A helical protein surface that mixes hydrophobic side chains with acidic and basic ones poses a double problem. A binder must cover the nonpolar patches closely, yet any charged group it buries loses water and needs a partner in return. The target here, LP1G.18 from Lysinibacillus, presented such a surface to a nanobody.

Target sequence: MILVINEKESAVLALHLAIMRKSYKKLIKRDYKARRDVLMQSYDYLLEMVKEAVESENEVNEVHLDELDREVLCAVLSSYVDKLGEIDLNEEMIEQLQTMKELELRCKELMQCEHETA

Starting nanobody: QVQLQESGGGLVQAGGSLRLSCAVSGSFSSVFIMDWYRQAPGKQRELVASLILSLFPDYADSVKGRFTITRDNAKNTVYLQMNSLKPEDTAVYYCHAKTFFGLGDDGADQYWGQGTQVTVSS

Backbone model:
Amino acid sequence: MILVINEKESAVLALHLAIMRKSYKKLIKRDYKARRDVLMQSYDYLLEMVKEAVESENEVNEVHLDELDREVLCAVLSSYVDKLGEIDLNEEMIEQLQTMKELELRCKELMQCEHETA
Amino acid sequence: QVQLQESGGGLVQAGGSLRLSCAVSGSFSSVFIMDWYRQAPGKQRELVASLILSLFPDYADSVKGRFTITRDNAKNTVYLQMNSLKPEDTAVYYCHAKTFFGLGDDGADQYWGQGTQVTVSS
Repeated sequence: MILVINEKESAVLALHLAIMRKSYKKLIKRDYKARRDVLMQSYDYLLEMVKEAVESENEVNEVHLDELDREVLCAVLSSYVDKLGEIDLNEEMIEQLQTMKELELRCKELMQCEHETA
Repeated sequence: QVQLQESGGGLVQAGGSLRLSCAVSGSFSSVFIMDWYRQAPGKQRELVASLILSLFPDYADSVKGRFTITRDNAKNTVYLQMNSLKPEDTAVYYCHAKTFFGLGDDGADQYWGQGTQVTVSS
């Protein structure tokens, strides 16, 4: 599966994945070590690919996602969008939230396509 | 925000089957871990089954091979299929969710359903 992201989406996603990394790690710490490693590797893969997209000269970048990557990304985006909807946001954060909502919708659509082809 | 509503409990003969449902309203996609707990009268609440995302189920030894946890993203619902039921499975069953929380130090928010009674007669 391929997630296609532009420069703005890459910047917004990279920033918020970096901010959320500590909270994500804290959440998975309570699971078995083997599952923790795989879940952390998926998150760090996503973060690294999006950071590379920010550093690229391309207007659009493709990020390759396996099944775990898609589930991790979708859960993180949905959780973050939900939490931001609970607080008052300044104008800059409102625009970033809209970008994150659009990415969340795209991720949910990717998840539906994969699960419906069985 | 996430709200959980259990259904599917009832009275069943030993050896029978039930399927519990946990309907999730709000942000279903934000749920990272879905669990089923149960509590029998006079006992502590115990973990029965756990599912990380849609990928990694785990079970208490007492139910392994008899119970199956699954997640249906199209219906925003998590199921507990209970087969080969025993009188010892009699309890109130609770759905529990952990969401991923991106800001702050909490790690995750937790949500509980109100429970559904399962009674297994001999």

Residues are numbered sequentially along each chain, not by an antibody scheme. All structures were computed, and every effect on binding was inferred from a modelled interface rather than measured.

At the start, the binder's CDR1 set F32 against target Y24, L27, I28 and L39. CDR2 lay along target R35, L39 and the helix bearing E71. CDR3 placed F100 among target M20, S23, Y24, L27, V76 and S79. Each design was made from the best design so far and compared with it.

## Design 1: S30R

With S30R in CDR1, the modelled complex seemed more loosely bound. The serine had rested against target S78 and S79. Arginine kept both contacts and reached target D82 without forming a salt bridge, while binder F32 lost touch with target L39. The larger side chain may have shifted the loop for little electrostatic return. The serine was retained.

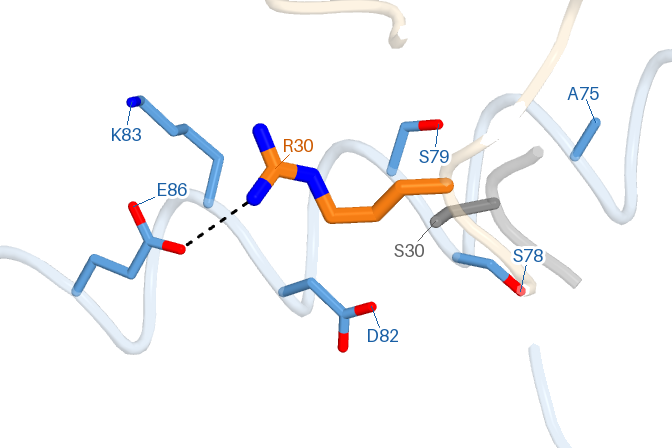
S30R near target S78, S79 and D82, with the old side chain gray, the new one orange and target residues blue, as in all the close-ups. Here and below, any dashes link polar atoms that lie close in one sampled model; the discussion ignores those that don't recur across predictions.

## Design 2: I33G

The interaction made by the I33G variant was predicted to gain strength. This CDR1 isoleucine had made no steady target contact, and glycine only grazed target Y32. The gains lay elsewhere: binder F32 met target Y32, binder F56 met target V38, and binder K98 met target D31. Removing a bulky, branched side chain plausibly let its neighbors settle closer. I33G was carried forward.

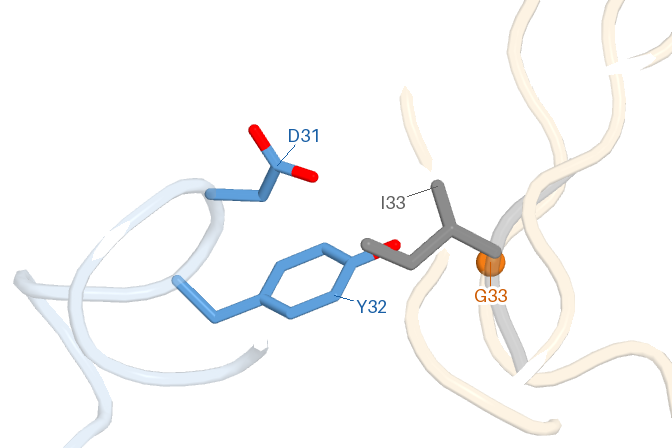
I33G with target D31 and Y32.

## Design 3: S29R

Carrying S29R in CDR1, the binder formed a predicted interaction that about matched that of the best design so far. Serine had only brushed target C74, A75, S78 and K108. Arginine lay against target K108 and formed a salt bridge with target E104. Desolvation and the nearby positive lysine may have cancelled the benefit, and the substitution was not kept.

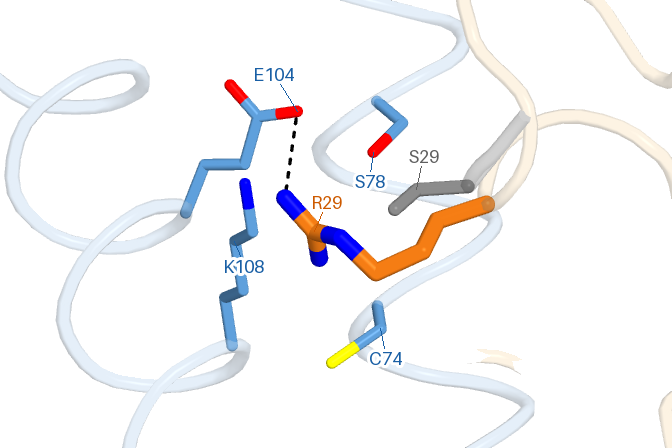
S29R with target C74, S78, E104 and K108.

## Design 4: G102A

When G102A was made in CDR3, predicted recognition of the target improved. Glycine had skimmed target I19, M20 and S23, whereas alanine fitted against target M20 and Y80. The backbone of binder G104 gained a hydrogen bond to target S23, although binder K98 left target Y32 and binder L103 left target L84. The methyl group probably filled a small hydrophobic space and may have steadied the loop. G102A joined I33G.

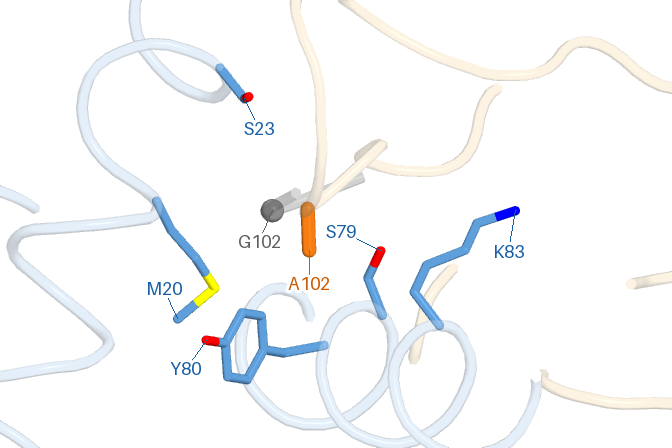
G102A with target M20, S23, S79, Y80 and K83.

## Design 5: S54H

S54H in CDR2 likely disfavored complex formation, according to the prediction. Serine had hydrogen-bonded to target E71 through both backbone and side chain. Histidine preserved both bonds and pressed against the glutamate, but the distant bond from binder G104 to target S23 disappeared. The local contacts did not explain the decline, though the ring may have disturbed the binder's seating. Serine stayed.

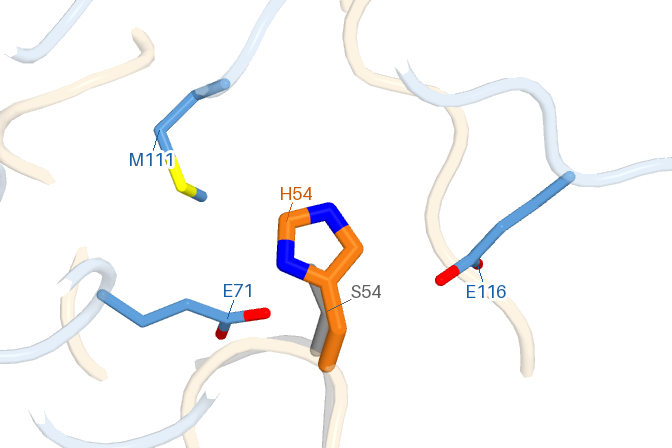
S54H with target E71, M111 and E116.

## Design 6: L53S and L55T

With L53S and L55T in CDR2, predicted binding weakened greatly. Binder L53 had covered target E71 and V72, and binder L55 had covered target E67, L68 and E71. Both replacements hydrogen-bonded to E71 but gave up the other residues. Amid further shifts, binder F32 lost target L39 and binder F100 lost target M20. Hydrogen bonds to an exposed glutamate apparently could not replace nonpolar burial, although the two effects could not be separated. Both leucines were retained.

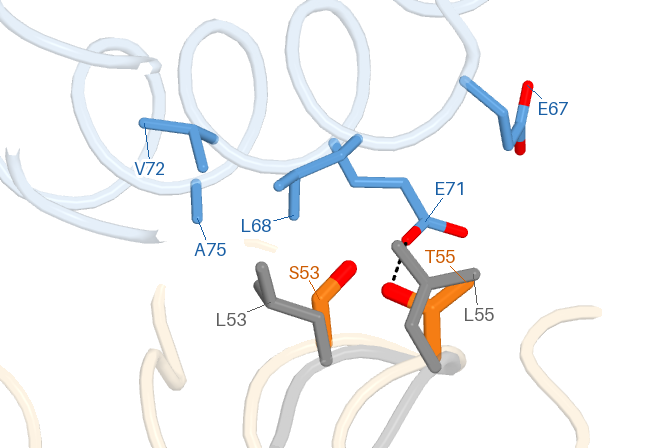
L53S and L55T with target E67, L68, E71, V72 and A75.

## Design 7: S27K

With S27K in CDR1, the computed complex appeared less tightly bound. Serine had formed a hydrogen bond to target D82, whereas lysine merely lay against that aspartate, without a salt bridge. Opposite charges need suitable geometry to pair, and the long side chain seemed to sacrifice a bond without supplying another. It was discarded.

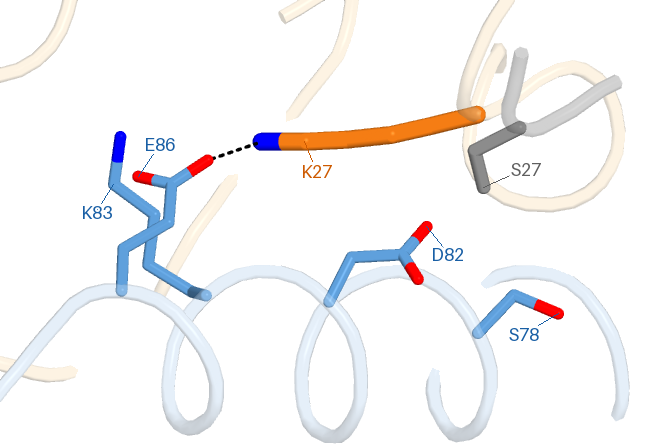
S27K with target S78, D82, K83 and E86.

## Design 8: S29F and F101N

The interaction made by the variant with S29F in CDR1 and F101N in CDR3 gained predicted strength. Where serine had made only glancing contact, phenylalanine nestled against target C74, K108, M111 and Q112. Asparagine kept the old phenylalanine's contact with target K83. The backbone of binder D106 gained a hydrogen bond to target R30, while binder S27 lost its bond to target D82 and binder L53 left target V72. The newly covered patch offered a plausible explanation, but neither substitution was tested alone. Both were carried forward.

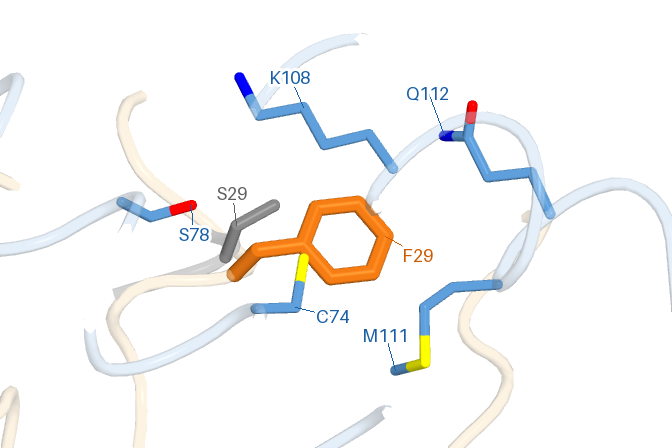
S29F with target C74, S78, K108, M111 and Q112.

## Design 9: G33A and S54L

Carrying G33A in CDR1 and S54L in CDR2, the binder was predicted to interact far more weakly than the best design so far. Alanine made fuller contact with target Y32 than glycine had, but leucine lost both of serine's hydrogen bonds to target E71. Binder I52 left target R35 and L39, and binder F56 left target V38. New salt bridges, from binder D58 to target R35 and binder R71 to target E71, did not compensate. CDR2 appeared to have been dislodged, though the cause could not be assigned to either substitution. Neither was kept.

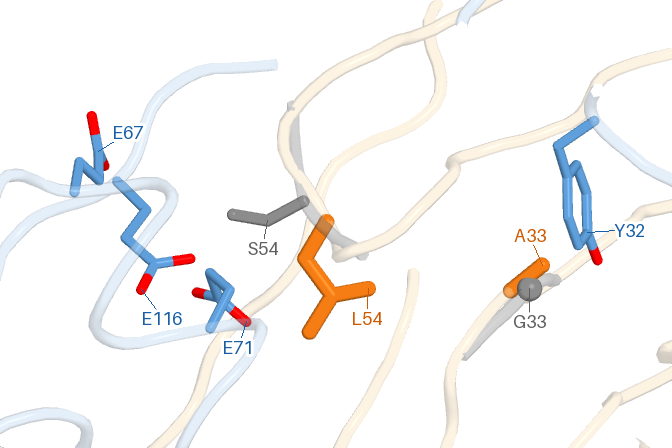
S54L and G33A with target Y32, E67, E71 and E116.

## Design 10: D106N

When D106N was made in CDR3, modelled recognition continued essentially unaltered. Both residues bonded to target R30 through the backbone, and binder F32 added a contact with target A75. A backbone bond needs no side-chain charge, which probably explained the tolerance. Aspartate remained.

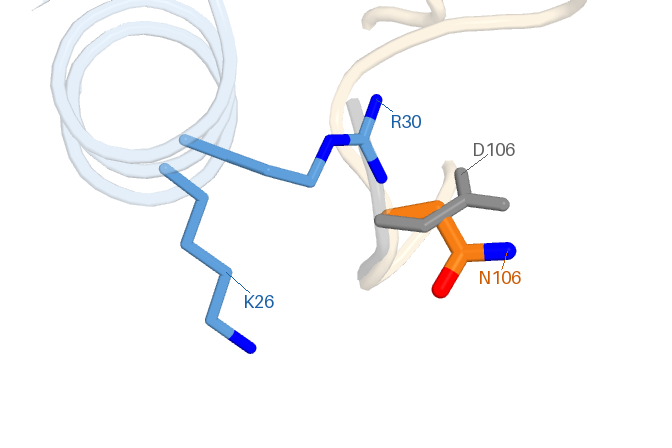
D106N with target K26 and R30.

## Design 11: N101G

N101G in CDR3 was predicted to disfavor complex formation. Asparagine had leaned on target K83, whereas glycine made a backbone hydrogen bond to target S23. Binder A102 took over the K83 contact but lost its backbone bond to target S79. Without a side chain at position 101, the loop seemed to rearrange less favorably, so asparagine stayed.

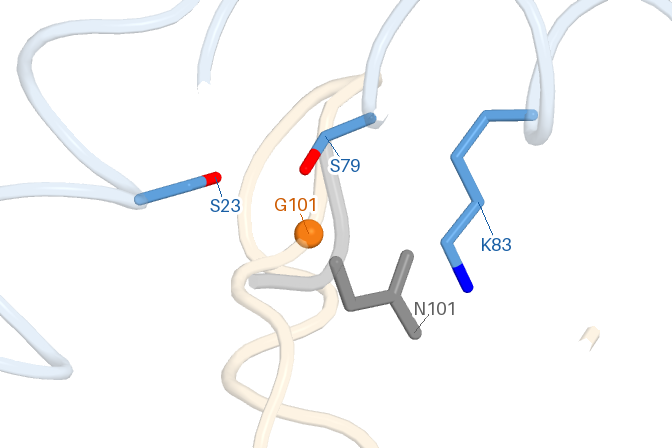
N101G with target S23, S79 and K83.

## Design 12: F56Y

With F56Y in CDR2, predicted binding held steady. Either ring lay against target R35 and V38, and the added hydroxyl found no partner on the target. Elsewhere, binder S27 regained its bond to target D82 and binder D106 lost its bond to target R30. The shared aromatic ring seemed sufficient, and phenylalanine was retained.

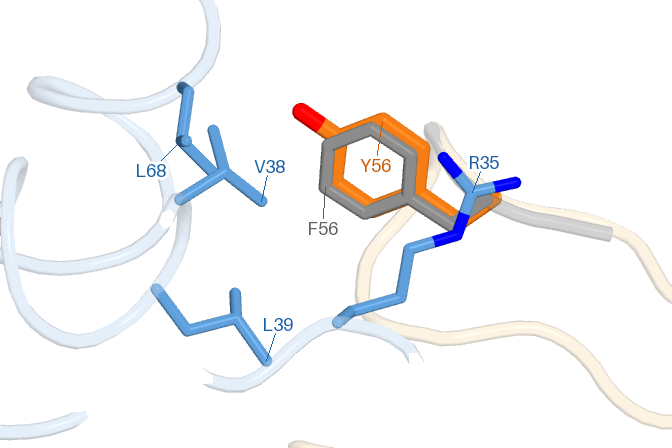
F56Y with target R35, V38, L39 and L68.

## Design 13: D106Y

With D106Y in CDR3, the modelled complex seemed about as tightly bound. Tyrosine kept the backbone hydrogen bond to target R30 and also rested against that arginine, to no evident benefit. As with asparagine, the side chain appeared to matter little, and the substitution was not adopted.

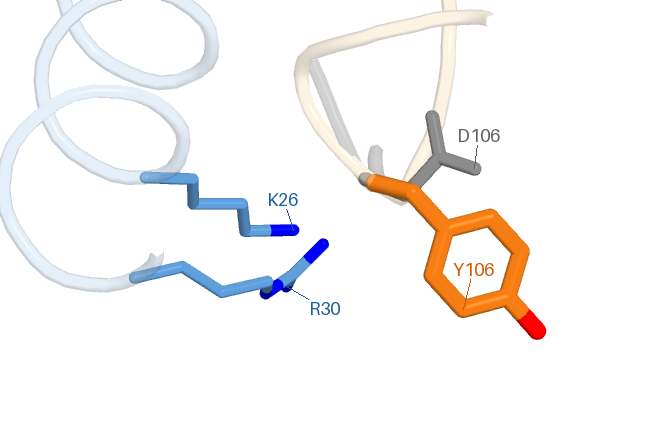
D106Y with target K26 and R30.

## Design 14: D109G

The interaction made by the D109G variant roughly kept its predicted strength. This CDR3 aspartate had formed a salt bridge with target K83, and glycine made no lasting contact. An ion pair exposed to water often contributes little, which may have been the case here. Aspartate was left in place.

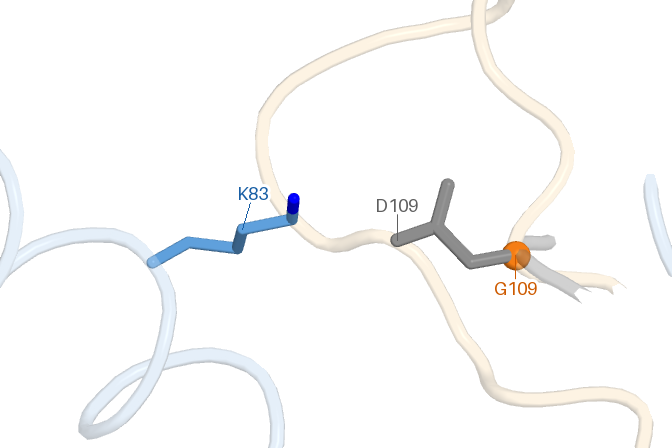
D109G with target K83.

## Design 15: G33S

Carrying G33S in CDR1, the binder formed a computed interaction comparable to that of the best design so far. Serine touched and hydrogen-bonded to target Y32, which glycine had only grazed. However, binder F32 lost target L27, and binder A102 lost its backbone bond to target S79. A small side chain apparently fitted, with gains and losses in balance. Glycine remained.

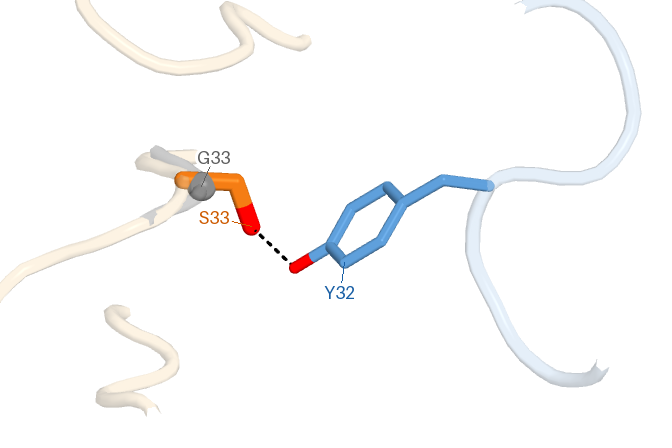
G33S with target Y32.

## Design 16: I52R and G107V

When I52R in CDR2 and G107V in CDR3 were made, predicted recognition deteriorated sharply. Isoleucine had lain among target Y32, R35 and L39. Arginine lost Y32 and formed a salt bridge with target D31, but brought its positive charge close to R35. Valine lost glycine's light contacts with target S23, L27 and R30. Despite some new CDR2 contacts, binder F32 left target Y32 and binder L55 left target E67 and E71. Charge repulsion or a distorted CDR3 could have been responsible, and both substitutions were dropped.

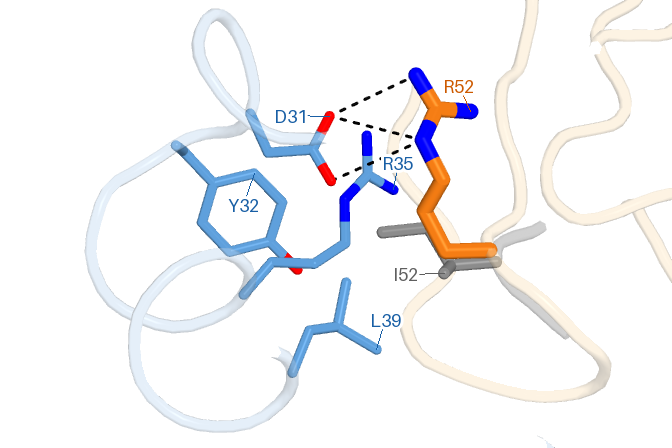
I52R with target D31, Y32, R35 and L39.

## Design 17: L55M

L55M in CDR2 likely left complex formation unaffected in the model. Methionine covered target E67, L68 and E71 just as leucine had. This suggested that a nonpolar side chain of similar size sufficed, whatever its branching. Leucine stayed.

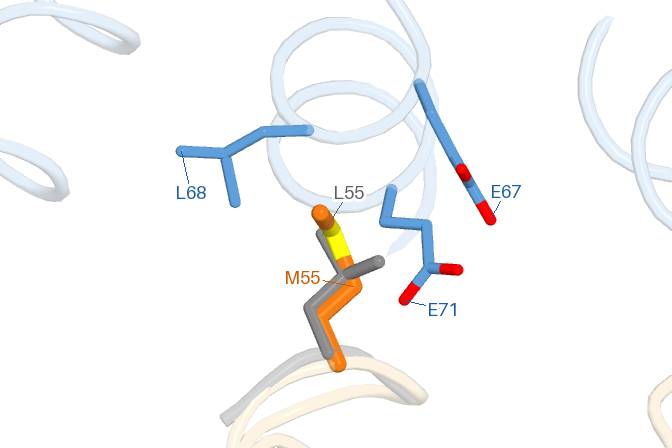
L55M with target E67, L68 and E71.

## Design 18: L53A

With L53A in CDR2, predicted binding weakened. Alanine still touched target E71, as leucine had, but binder S54 lost its backbone bond to that glutamate and binder L55 lost contact with it. Binder F32 gained target V72. Leucine's bulk probably helped position its neighbors, consistent with the decline when L53S accompanied L55T. It was retained.

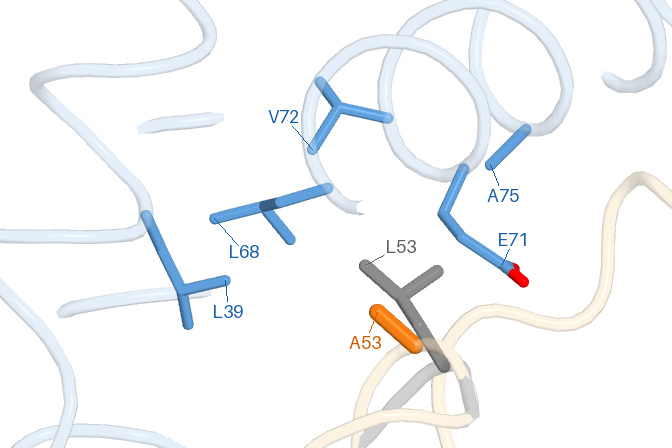
L53A with target L39, L68, E71, V72 and A75.

## The resulting design

The best design overall was design 8, carrying S29F, I33G, F101N and G102A. Its interface was modelled with confidence, and it was predicted to bind far better than the starting nanobody.

Final sequence: QVQLQESGGGLVQAGGSLRLSCAVSGSFFSVFGMDWYRQAPGKQRELVASLILSLFPDYADSVKGRFTITRDNAKNTVYLQMNSLKPEDTAVYYCHAKTFNALGDDGADQYWGQGTQVTVSS

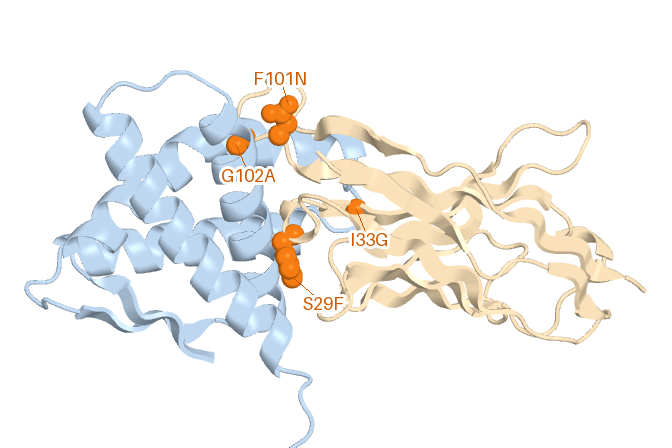
The whole final complex, with the target pale blue, the binder pale orange and side chains that differ from the start shown as orange spheres.

The predictions favored an interface built on nonpolar contact. Binder F32 and F100, though never varied, formed its center around target Y24 and L27. Alanine at binder position 102 suited target M20 and Y80. Phenylalanine at 29 covered target C74 and M111, although its benefit was seen only together with F101N. Position 33 was best kept small, as glycine or serine, and 101 fared better with asparagine than with no side chain.

In CDR2, the predictions favored leucine at 53, serine at 54 to hydrogen-bond with target E71, leucine or methionine at 55, and an aromatic ring at 56 against target R35 and V38. Isoleucine at 52 was the safer choice beside R35 and L39. Positions 106 and 109 tolerated the replacements tried. The changes to avoid were long basic side chains at 27 and 30, bulk at 54, and smaller or more polar substitutes for the CDR2 leucines. New salt bridges brought no predicted gain, and this target appeared to reward close fit more than added charge.